# A nanobody against the helical face of acyl carrier protein

The nanobody described here covers a face of acyl carrier protein, from Alphaproteobacteria, built mainly from two helices and the loops beside them. Acyl carrier protein is the small protein that carries growing fatty acid chains between enzymes.

Target sequence: MSSAVDNDLAEIVGLILGREIAPGADLVREDTPGWDSLKNLEIIFAVESAFAVSFTPDEMAAIRSLADIRAKLSPPDAS

Starting nanobody sequence: QVQLQESGGGLVQAGGSLRLSCAVSGSTPRPYRMGWYRQAPGKQREFVASIYVLGSIEYRDSVKGRFTISRDNAKNTVYLQMNSLKPEDTAVYYCNAKVIFLGFGPRIEEYWGQGTQVTVSS

Structure prediction before any mutation:
Amino acid sequence: MSSAVDNDLAEIVGLILGREIAPGADLVREDTPGWDSLKNLEIIFAVESAFAVSFTPDEMAAIRSLADIRAKLSPPDAS
Amino acid sequence: QVQLQESGGGLVQAGGSLRLSCAVSGSTPRPYRMGWYRQAPGKQREFVASIYVLGSIEYRDSVKGRFTISRDNAKNTVYLQMNSLKPEDTAVYYCNAKVIFLGFGPRIEEYWGQGTQVTVSS
């Protein structure tokens, strides 16, 4: 059973990029047509809204994949 | 102006069945997730079931095999069929929907129904 985070993330990113994404699947920005700078910002803002988190500018610049987003959402000691 | 409208709650004996319905009204994008949560007196609200527009379904472990969630995307309506009800299922059941609004600063909005009482007598 996929976690609620994996389901929400897949649905949110899938809706923004206009493609179906399996929960828990990884998607790398450089290999993903349509994941341009605007869509990247949309994904980040939607994730912040959905999960009540904040990305610093350095963290935003480091995001290159769904795995990077998941790492922010599931730190060893969640704040 | 988004509103969630619940129906189907009530009083039922243990072992019985109820079917909850929840319709989304108002001008809104199709919710990417709809589902049900419940809250018994003195307890935290807990997840029951969810269904995503892209196909995923999740259940709380204690209701698997007894509850079935389904969705009519054309009507933006979610259903919860509750079978083999137990007294521990007694709670106020809340419909929940999550919607993404695109545009300047995309955001996720979460909507809740007012809740419908489900009471399972022994």
């Amino acid at each position: 059973m996929s976690s609620a985070v994996d389901n929400d993330l897949a649905e949110i990113v899938g809706l923004i990029l206009g493609r179906e994404i399996a929960p828990g699947a990884d998607l790398v920005r450089e290999d993903t047509p349509g994941w341009d700078s605007l869509k990247n910002l949309e994904i980040i803002f939607a994730v912040e809204s959905a999960f009540a988190v904040s990305f610093t500018p350095d963290e935003m610049a480091a995001i290159r994949s769904l795995a990077d987003i998941r790492a922010k959402l599931s730190p060893p000691d969640a704040s | 102006q988004v509103q969630l409208q619940e129906s189907g709650g009530g009083l039922v004996q243990a072992g019985g069945s109820l079917r909850l319905s929840c319709a989304v009204s108002g001008s809104t994008p199709r919710p990417y997730r709809m589902g049900w949560y419940r809250q018994a007196p003195g307890k935290q609200r807990e997840f029951v079931a969810s269904i995503y527009v892209l196909g995923s379904i999740e259940y709380r472990d204690s209701v698997k095999g007894r509850f079935t969630i389904s969705r009519d995307n054309a009507k933006n309506t979610v259903y919860l069929q509750m079978n083999s009800l137990k007294p521990e299922d007694t709670a106020v059941y809340y419909c929940n929907a999550k919607v993404i609004f695109l545009g300047f600063g995309p955001r996720i909005e979460e909507y809740w129904g007012q809740g419908t009482q489900v009471t399972v007598s022994s």

Both chains are numbered sequentially from their first residue, so the nanobody numbers do not follow an antibody scheme. On the target, the first helix offers Asn7, Asp8, Glu11, Ile12, Leu15 and Ile16, a strip that mixes acidic and greasy side chains. The second offers Glu42, Phe45, Ala46, Ser49 and Ala50. Loop residues such as Ser3, Glu20 and Pro23 lie at the edges.

Every structure here is computed, and every effect on binding comes from a structure prediction model's scoring of the interface; nothing is measured. Each step tries one or two mutations on the best design so far, called the reference. For the starting design, the model gives no placement on the target that can be trusted.

## 1. Valine 53 to alanine, isoleucine 108 to valine

This step changes valine 53 to alanine in CDR2 and isoleucine 108 to valine in CDR3. The new design ranks higher and becomes the reference. The starting contacts cannot be read, so there is no true before and after. In the new model, Ala53 just reaches the target's Glu11, while Val108 rests against Ala50 and its backbone hydrogen-bonds to Ser49. Both mutations trim a nonpolar side chain, which may ease a close fit, but their shares cannot be separated.

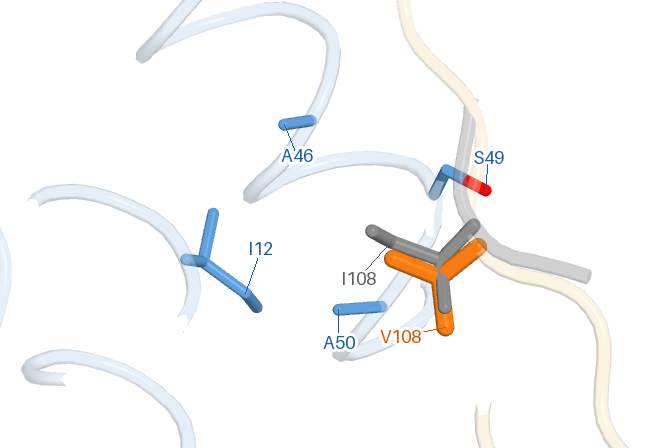
Isoleucine 108 to valine, with the old side chain in gray, the new one in orange and target residues Ile12, Ala46, Ser49 and Ala50 in blue. Throughout, dashed lines are the polar contacts of just the one model drawn; the text counts only contacts that most of the models share.

## 2. Proline 106 to threonine, valine 108 to leucine

Both mutations fall in CDR3: proline 106 to threonine and valine 108 to leucine. Together they rank worse, and the reference stays. In the reference, Pro106 lies against the target's Glu42, Phe45 and Ala46, and Val108 holds its place by Ser49 and Ala50. The variant has no reliable placement, so its own contacts are unknown. Threonine is more polar than proline, which may suit Phe45 less well, though either mutation could be responsible.

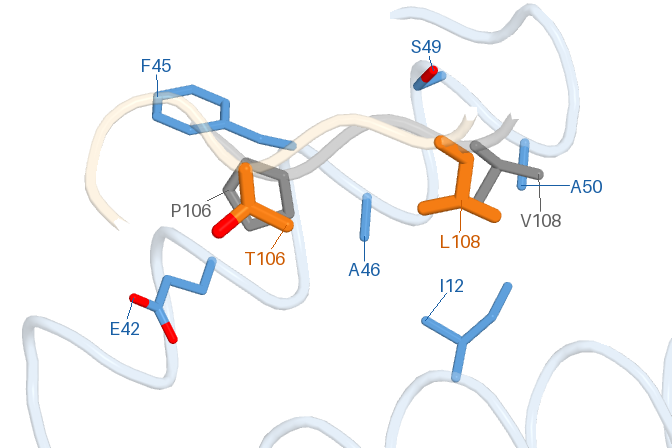
Valine 108 to leucine and proline 106 to threonine, shown with target residues Ile12, Glu42, Phe45, Ala46, Ser49 and Ala50.

## 3. Isoleucine 100 to leucine

Here a single CDR3 mutation, isoleucine 100 to leucine, is tested alone. Its predicted effect is strongly positive: the design ranks far better and becomes the reference. Ile100 sits against Leu15 and Ile16 on the target's first helix; Leu100 keeps both and adds Ile12. The two side chains are equally greasy and differ only in shape, so the gain probably reflects a better fit among these nonpolar neighbors.

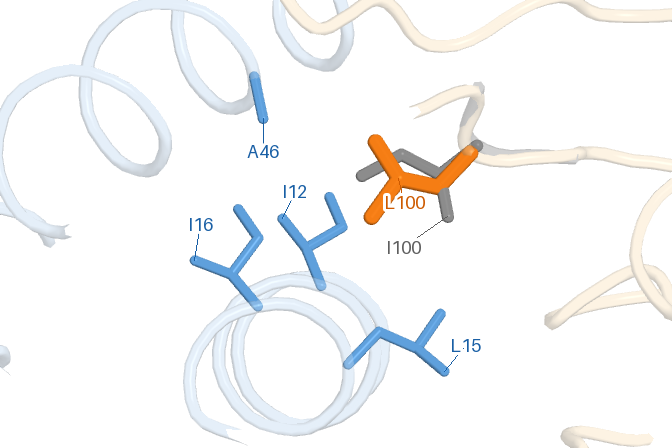
Isoleucine 100 to leucine, shown with target residues Ile12, Leu15, Ile16 and Ala46.

## 4. Tyrosine 32 to aspartate, lysine 98 to tyrosine

The mutations are tyrosine 32 to aspartate in CDR1 and lysine 98 to tyrosine in CDR3. Predicted binding is greatly reduced, so the reference is kept. There, Tyr32 lies over the target's Asp8, Glu11 and Ile12, and Lys98 forms a salt bridge with Asp8. The variant cannot be placed with confidence. A likely reason is charge: one mutation brings a negative side chain towards an acidic patch, and the other removes the positive partner of Asp8.

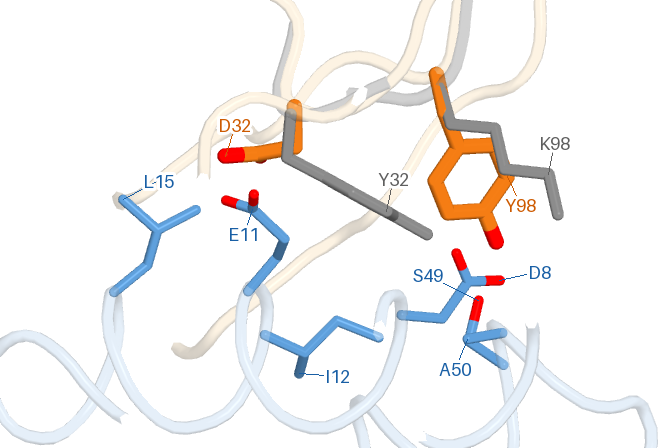
Tyrosine 32 to aspartate and lysine 98 to tyrosine, with the variant laid onto the earlier design's pose near target residues Asp8, Glu11, Ile12, Leu15, Ser49 and Ala50.

## 5. Tyrosine 32 to alanine, leucine 102 to alanine

Tyrosine 32 in CDR1 and leucine 102 in CDR3 both become alanine. The pair ranks far lower, and the reference does not change. Tyr32 has its broad contact with Asp8, Glu11 and Ile12 to lose, whereas Leu102 only brushes Ile16. No trustworthy pose remains to show what replaces them. Alanine is too small to fill the space of a tyrosine ring, which may explain much of the drop, but the step does not isolate it.

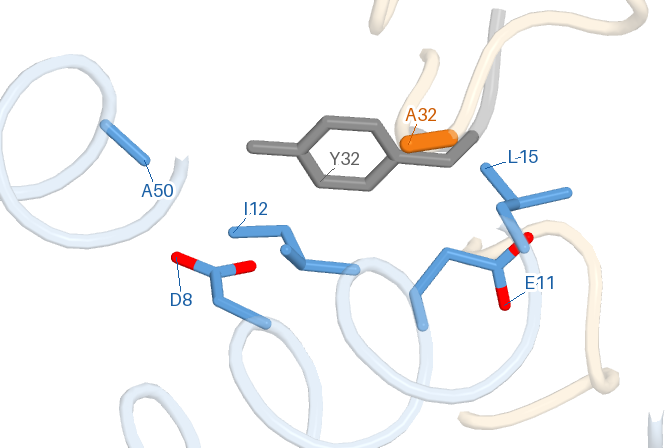
Tyrosine 32 to alanine, shown with target residues Asp8, Glu11, Ile12, Leu15 and Ala50.

## 6. Tyrosine 52 to arginine

Tyrosine 52 to arginine, in CDR2, is the only mutation. It is expected to reduce affinity sharply, and the reference stands. Tyr52 rests on the target's Asn7, Asp8 and Glu11 and hydrogen-bonds to Asp8. Arginine's positive charge might seem welcome beside two acids, yet the model no longer finds a dependable pose. Charge attraction evidently does not make up for the lost aromatic ring in this prediction; the contacts cannot say more.

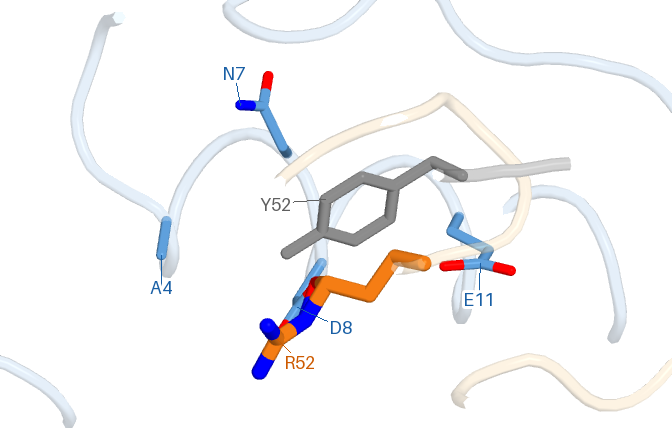
Tyrosine 52 to arginine, shown with target residues Ala4, Asn7, Asp8 and Glu11.

## 7. Leucine 54 to tyrosine, leucine 102 to histidine

This step combines leucine 54 to tyrosine in CDR2 with leucine 102 to histidine in CDR3. The variant ranks worse and is not carried forward. Position 54 actually gains contacts: Tyr54 keeps the backbone hydrogen bond to Glu11 and the contact with Glu20, then adds Gly14, including a hydrogen bond to its backbone. His102 still only grazes the target, at Leu15 and Ile16. Elsewhere, Tyr32 gains Leu15, but Ser56 loses its hydrogen bond to Asn7 and Leu100 loses Ile12. Those losses may outweigh the additions.

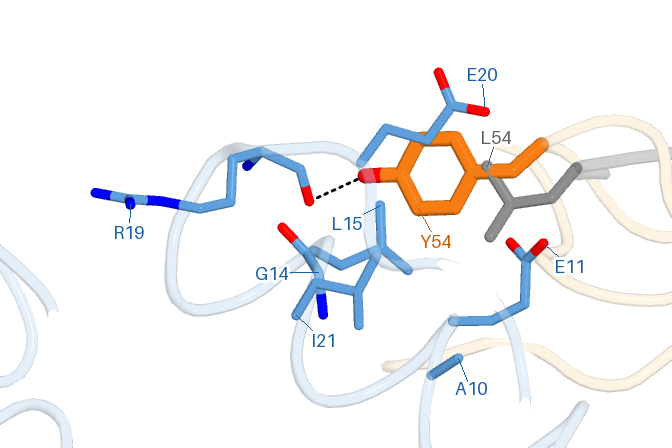
Leucine 54 to tyrosine, shown with target residues Ala10, Glu11, Gly14, Leu15, Arg19, Glu20 and Ile21.

## 8. Tyrosine 32 to histidine, serine 56 to isoleucine

Tyrosine 32 to histidine in CDR1 is paired with serine 56 to isoleucine in CDR2. Predicted binding is reduced, and the reference holds. His32 keeps Glu11 and picks up Leu15 but gives up Asp8 and Ile12. Ile56 trades a hydrogen bond to the target's Asn7 for nonpolar contact with Asn7 and Pro23, while Leu102 settles more firmly on Ile16. Isoleucine cannot satisfy polar Asn7 as serine does, a plausible part of the cost alongside the smaller ring at 32.

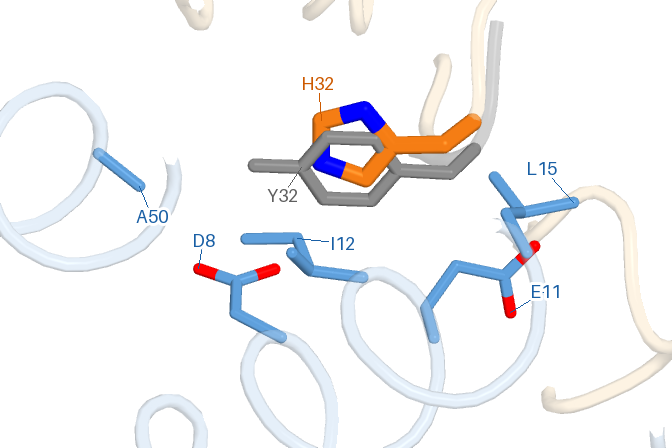
Tyrosine 32 to histidine, shown with target residues Asp8, Glu11, Ile12, Leu15 and Ala50.

## 9. Tyrosine 52 to aspartate, arginine 107 to glycine

The mutations are tyrosine 52 to aspartate in CDR2 and arginine 107 to glycine in CDR3. The design ranks far worse, leaving the reference in place. Tyr52 is the larger contact, covering Asn7, Asp8 and Glu11; Arg107 merely skims Ser49. The variant's pose is too uncertain to read. An aspartate facing Asp8 and Glu11 would be expected to repel them, though the glycine is not ruled out as a contributor.

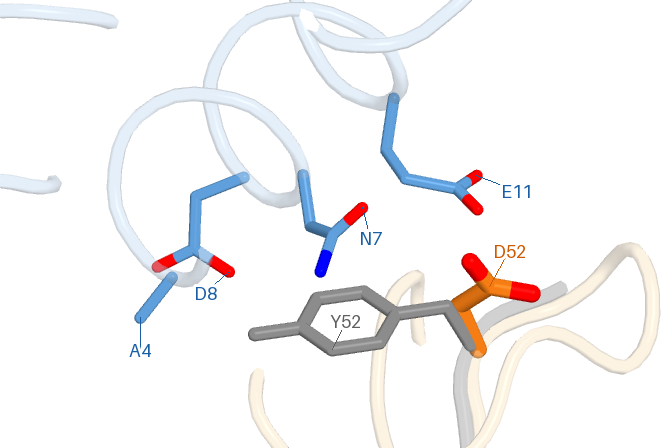
Tyrosine 52 to aspartate, with the variant laid onto the earlier design's pose near target residues Ala4, Asn7, Asp8 and Glu11.

## 10. Tyrosine 32 to arginine, proline 106 to tyrosine

Tyrosine 32 becomes arginine in CDR1, and proline 106 becomes tyrosine in CDR3. The predicted effect is strongly negative, and the reference remains. The nanobody also settles in a different pose, so contacts cannot be compared one for one. Arg32 now touches only Leu15, where Tyr32 covers Asp8, Glu11 and Ile12. Tyr106 keeps Ala46 and gains Ser49, with a backbone hydrogen bond, but leaves Glu42 and Phe45. The bulkier side chain at 106 may help force the shift; the pairing leaves this open.

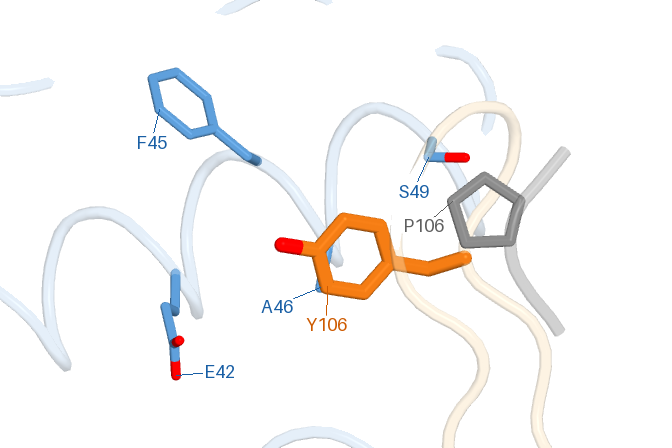
Proline 106 to tyrosine, with the old binder laid onto the new pose near target residues Glu42, Phe45, Ala46 and Ser49.

## 11. Alanine 53 to glutamate, leucine 54 to valine

Two neighbors in CDR2 change: alanine 53 to glutamate and leucine 54 to valine. The result ranks lower than the reference, which stays. In the reference, the backbones of Ala53 and Leu54 both hydrogen-bond to the target's Glu11, and Leu54 also lies against Glu20. Both bonds disappear, Val54 reaches only Glu11, and Ser56 loses Asn7. Placing a glutamate beside Glu11 probably adds repulsion, although the shorter valine may matter too.

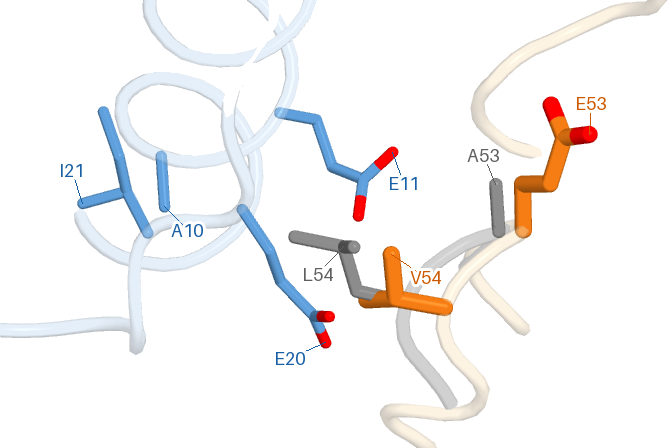
Leucine 54 to valine and alanine 53 to glutamate, shown with target residues Ala10, Glu11, Glu20 and Ile21.

## 12. Tyrosine 52 to histidine, glutamate 58 to isoleucine

In CDR2, tyrosine 52 changes to histidine and glutamate 58 to isoleucine. The pair ranks far worse, so the reference is retained. His52 preserves the hydrogen bond to Asp8 and the contact with Asn7 and Glu11, but covers less of Asp8. Glu58 gives up hydrogen bonds to Ser3 and Asn7 for faint contact with Ser2, Ala4 and Asn7. A new salt bridge from the nanobody's Arg33 to Asp8 does not rescue the score. Nonpolar isoleucine cannot replace those polar contacts, a likely part of the loss.

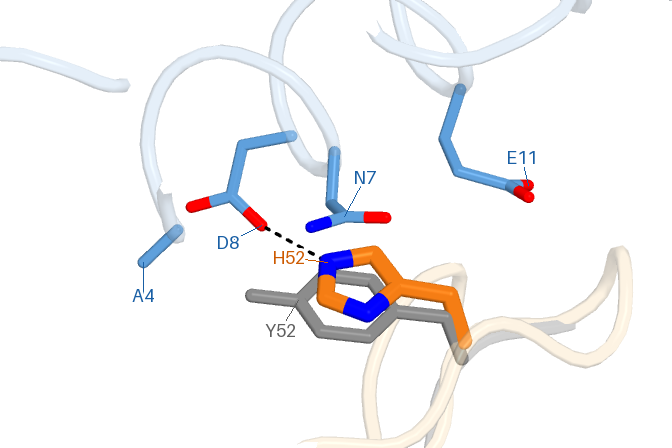
Tyrosine 52 to histidine, shown with target residues Ala4, Asn7, Asp8 and Glu11.

## 13. Tyrosine 52 to lysine, leucine 54 to phenylalanine

CDR2 again takes both mutations, tyrosine 52 to lysine and leucine 54 to phenylalanine. Affinity is expected to fall sharply, and the reference carries on. Lys52 retains only Glu11, losing Asn7 and Asp8. Phe54 keeps its backbone hydrogen bond to Glu11 and spreads over Gly14, Leu15, Arg19 and Glu20. Arg33 gains a salt bridge with Asp8, but Tyr32 leaves Asp8, and Ser56 and Glu58 lose hydrogen bonds to Asn7 and Ser3. Lysine has no ring to cover the helix, which may be why its charge does not compensate.

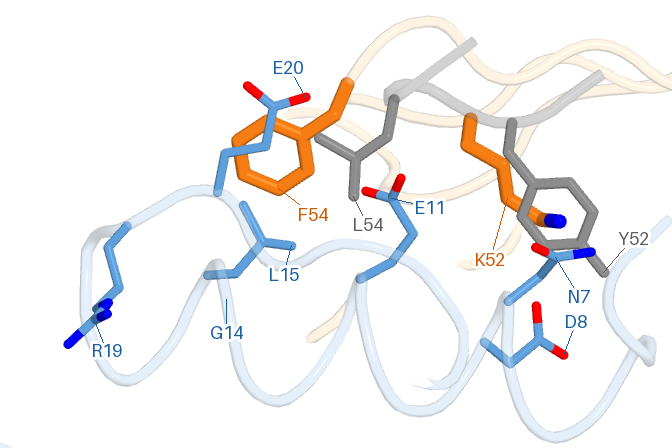
Leucine 54 to phenylalanine and tyrosine 52 to lysine, shown with target residues Asn7, Asp8, Glu11, Gly14, Leu15, Arg19 and Glu20.

## 14. Arginine 107 to lysine

Arginine 107 to lysine, in CDR3, is tested by itself. Predicted binding is essentially unchanged, and the reference is not replaced. Either side chain makes only light contact with the target's Ser49. Both are long and positively charged, so a neutral result is consistent with a like-for-like swap at the rim of the interface.

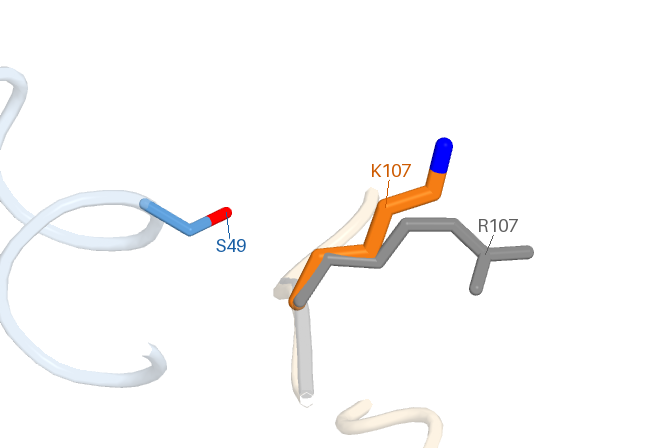
Arginine 107 to lysine, shown with target residue Ser49.

## 15. Tyrosine 52 to proline, leucine 54 to aspartate

This step puts proline at tyrosine 52 and aspartate at leucine 54, both in CDR2. It ranks far below the reference, which is kept. Pro52 touches Glu11 alone, without the hydrogen bond to Asp8. Asp54 keeps its backbone bond to Glu11, but its negative charge now sits close to Glu11 and Glu20. Ser56 also loses Asn7, while Arg33 gains a salt bridge with Asp8. Repulsion at 54 and the missing ring at 52 are both reasonable explanations, and the step cannot divide them.

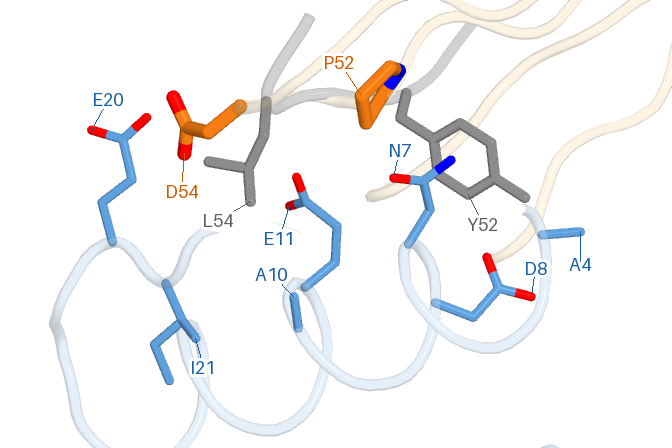
Leucine 54 to aspartate and tyrosine 52 to proline, shown with target residues Asn7, Asp8, Ala10, Glu11 and Glu20 among others.

## 16. Lysine 98 to arginine, proline 106 to isoleucine

Two CDR3 mutations are combined, lysine 98 to arginine and proline 106 to isoleucine. The variant ranks about level with the reference and is not carried forward. Arg98 keeps the salt bridge with Asp8 and adds a hydrogen bond to the backbone of Ala50; Arg33 also pairs with Asp8. Ile106 rests on the same Glu42, Phe45 and Ala46 as proline. Charge at 98 and nonpolar character at 106 are both preserved, which fits the flat outcome. Why the extra polar contacts bring no gain is unclear.

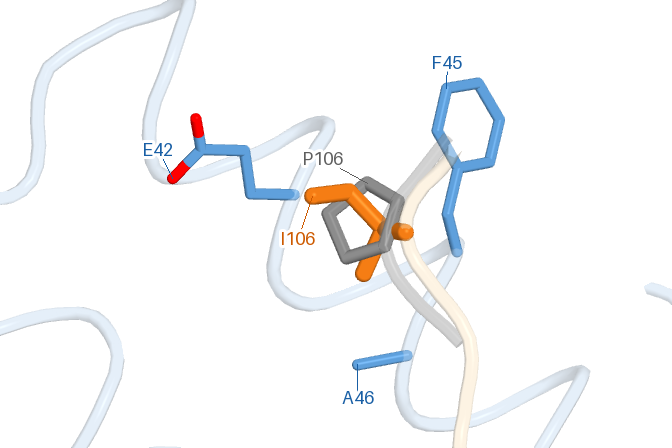
Proline 106 to isoleucine, shown with target residues Glu42, Phe45 and Ala46.

## 17. Threonine 28 to glycine, glycine 105 to leucine

Threonine 28 to glycine, in CDR1, joins glycine 105 to leucine, in CDR3. The design ranks better and becomes the new reference. Position 28 has no lasting contact with the target before or after. Gly105 only skims Phe45, whereas Leu105 lies firmly against it. Glu58 loses its hydrogen bond to Ser3. A greasy side chain meeting an aromatic one is the likeliest source of the gain, though no variant tests leucine 105 without glycine 28.

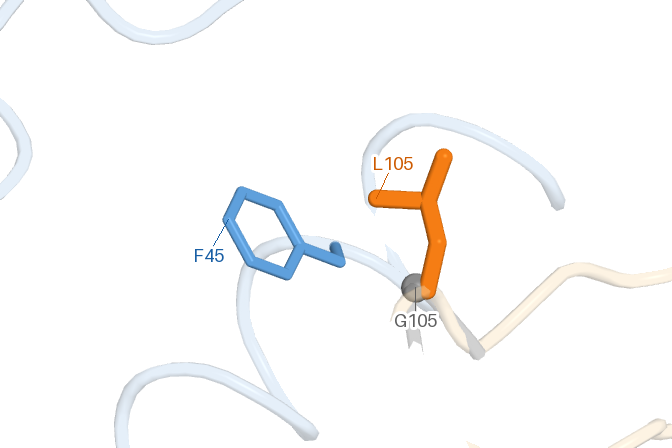
Glycine 105 to leucine, shown with target residue Phe45.

## 18. Leucine 54 to lysine

Leucine 54 to lysine is a lone CDR2 mutation. It ranks worse, and the reference stays. Leu54 now rests on Ala10, Glu11 and Glu20. Lys54 keeps the two acids and the backbone hydrogen bond to Glu11, and adds a hydrogen bond to the backbone of Arg19, but leaves Ala10. Ala53 also loses its backbone bond to Glu11, and Pro106 its contact with Ala46. Giving up a nonpolar side chain here seems to cost more than the added charge returns.

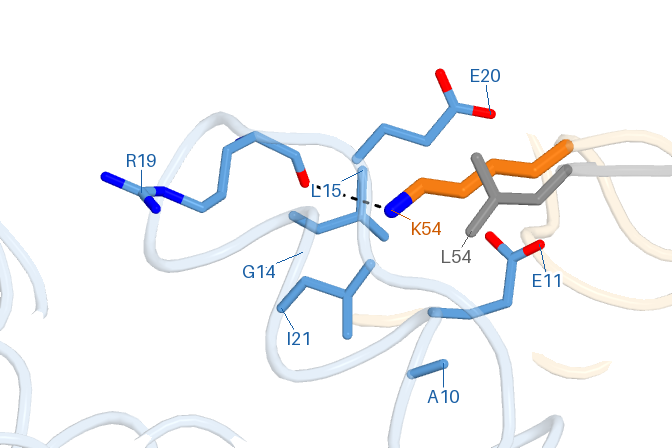
Leucine 54 to lysine, shown with target residues Ala10, Glu11, Gly14, Leu15, Arg19, Glu20 and Ile21.

## The final design

The best design overall is the reference from step 17, carrying Gly28, Ala53, Leu100, Leu105 and Val108. It ranks far better than the starting design, with moderate model confidence in its interface.

Final nanobody sequence: QVQLQESGGGLVQAGGSLRLSCAVSGSGPRPYRMGWYRQAPGKQREFVASIYALGSIEYRDSVKGRFTISRDNAKNTVYLQMNSLKPEDTAVYYCNAKVLFLGFLPRVEEYWGQGTQVTVSS

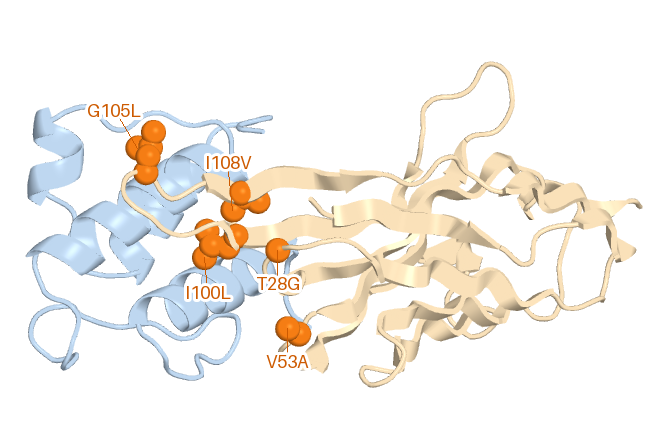
The whole final complex, with the target in pale blue, the binder in pale orange and the side chains that differ from the start as orange spheres.

## What this target wants from a binder

The predictions favor an aromatic, hydrogen-bonding side chain at 52, against Asn7, Asp8 and Glu11. Arginine alone is strongly unfavorable there, and every pair that replaces Tyr52 also ranks far worse. Tyr32 looks similarly valuable beside Asp8, Glu11 and Ile12, but it is only ever replaced alongside another mutation.

Between the helices, nonpolar side chains do best. Leucine 100, against Ile12, Leu15 and Ile16, has the clearest support because it is tested alone. Leucine 105 on Phe45 is promising but shares its credit with glycine 28. Position 106 appears to tolerate proline or isoleucine, while threonine and tyrosine appear only in losing pairs. Valine 108 sits in a winning pair, and leucine there in a losing one.

At 54, leucine remains the best choice seen: lysine alone is worse, and tyrosine, valine, phenylalanine and aspartate all sit in losing pairs. A small alanine at 53 also looks suitable. Polar Ser56 and Glu58 serve the edge near Asn7, although their replacements are never isolated.

The acidic patch favors a positive charge at 98, where lysine and arginine both keep the salt bridge with Asp8. Negative side chains at 32, 52, 53 or 54 are best avoided, since each appears only in a losing design. Positive charge is no universal remedy, however: it does not replace the ring at 52 or the leucine at 54. At 107, arginine and lysine are interchangeable in the predictions, so effort is better spent on the central contacts.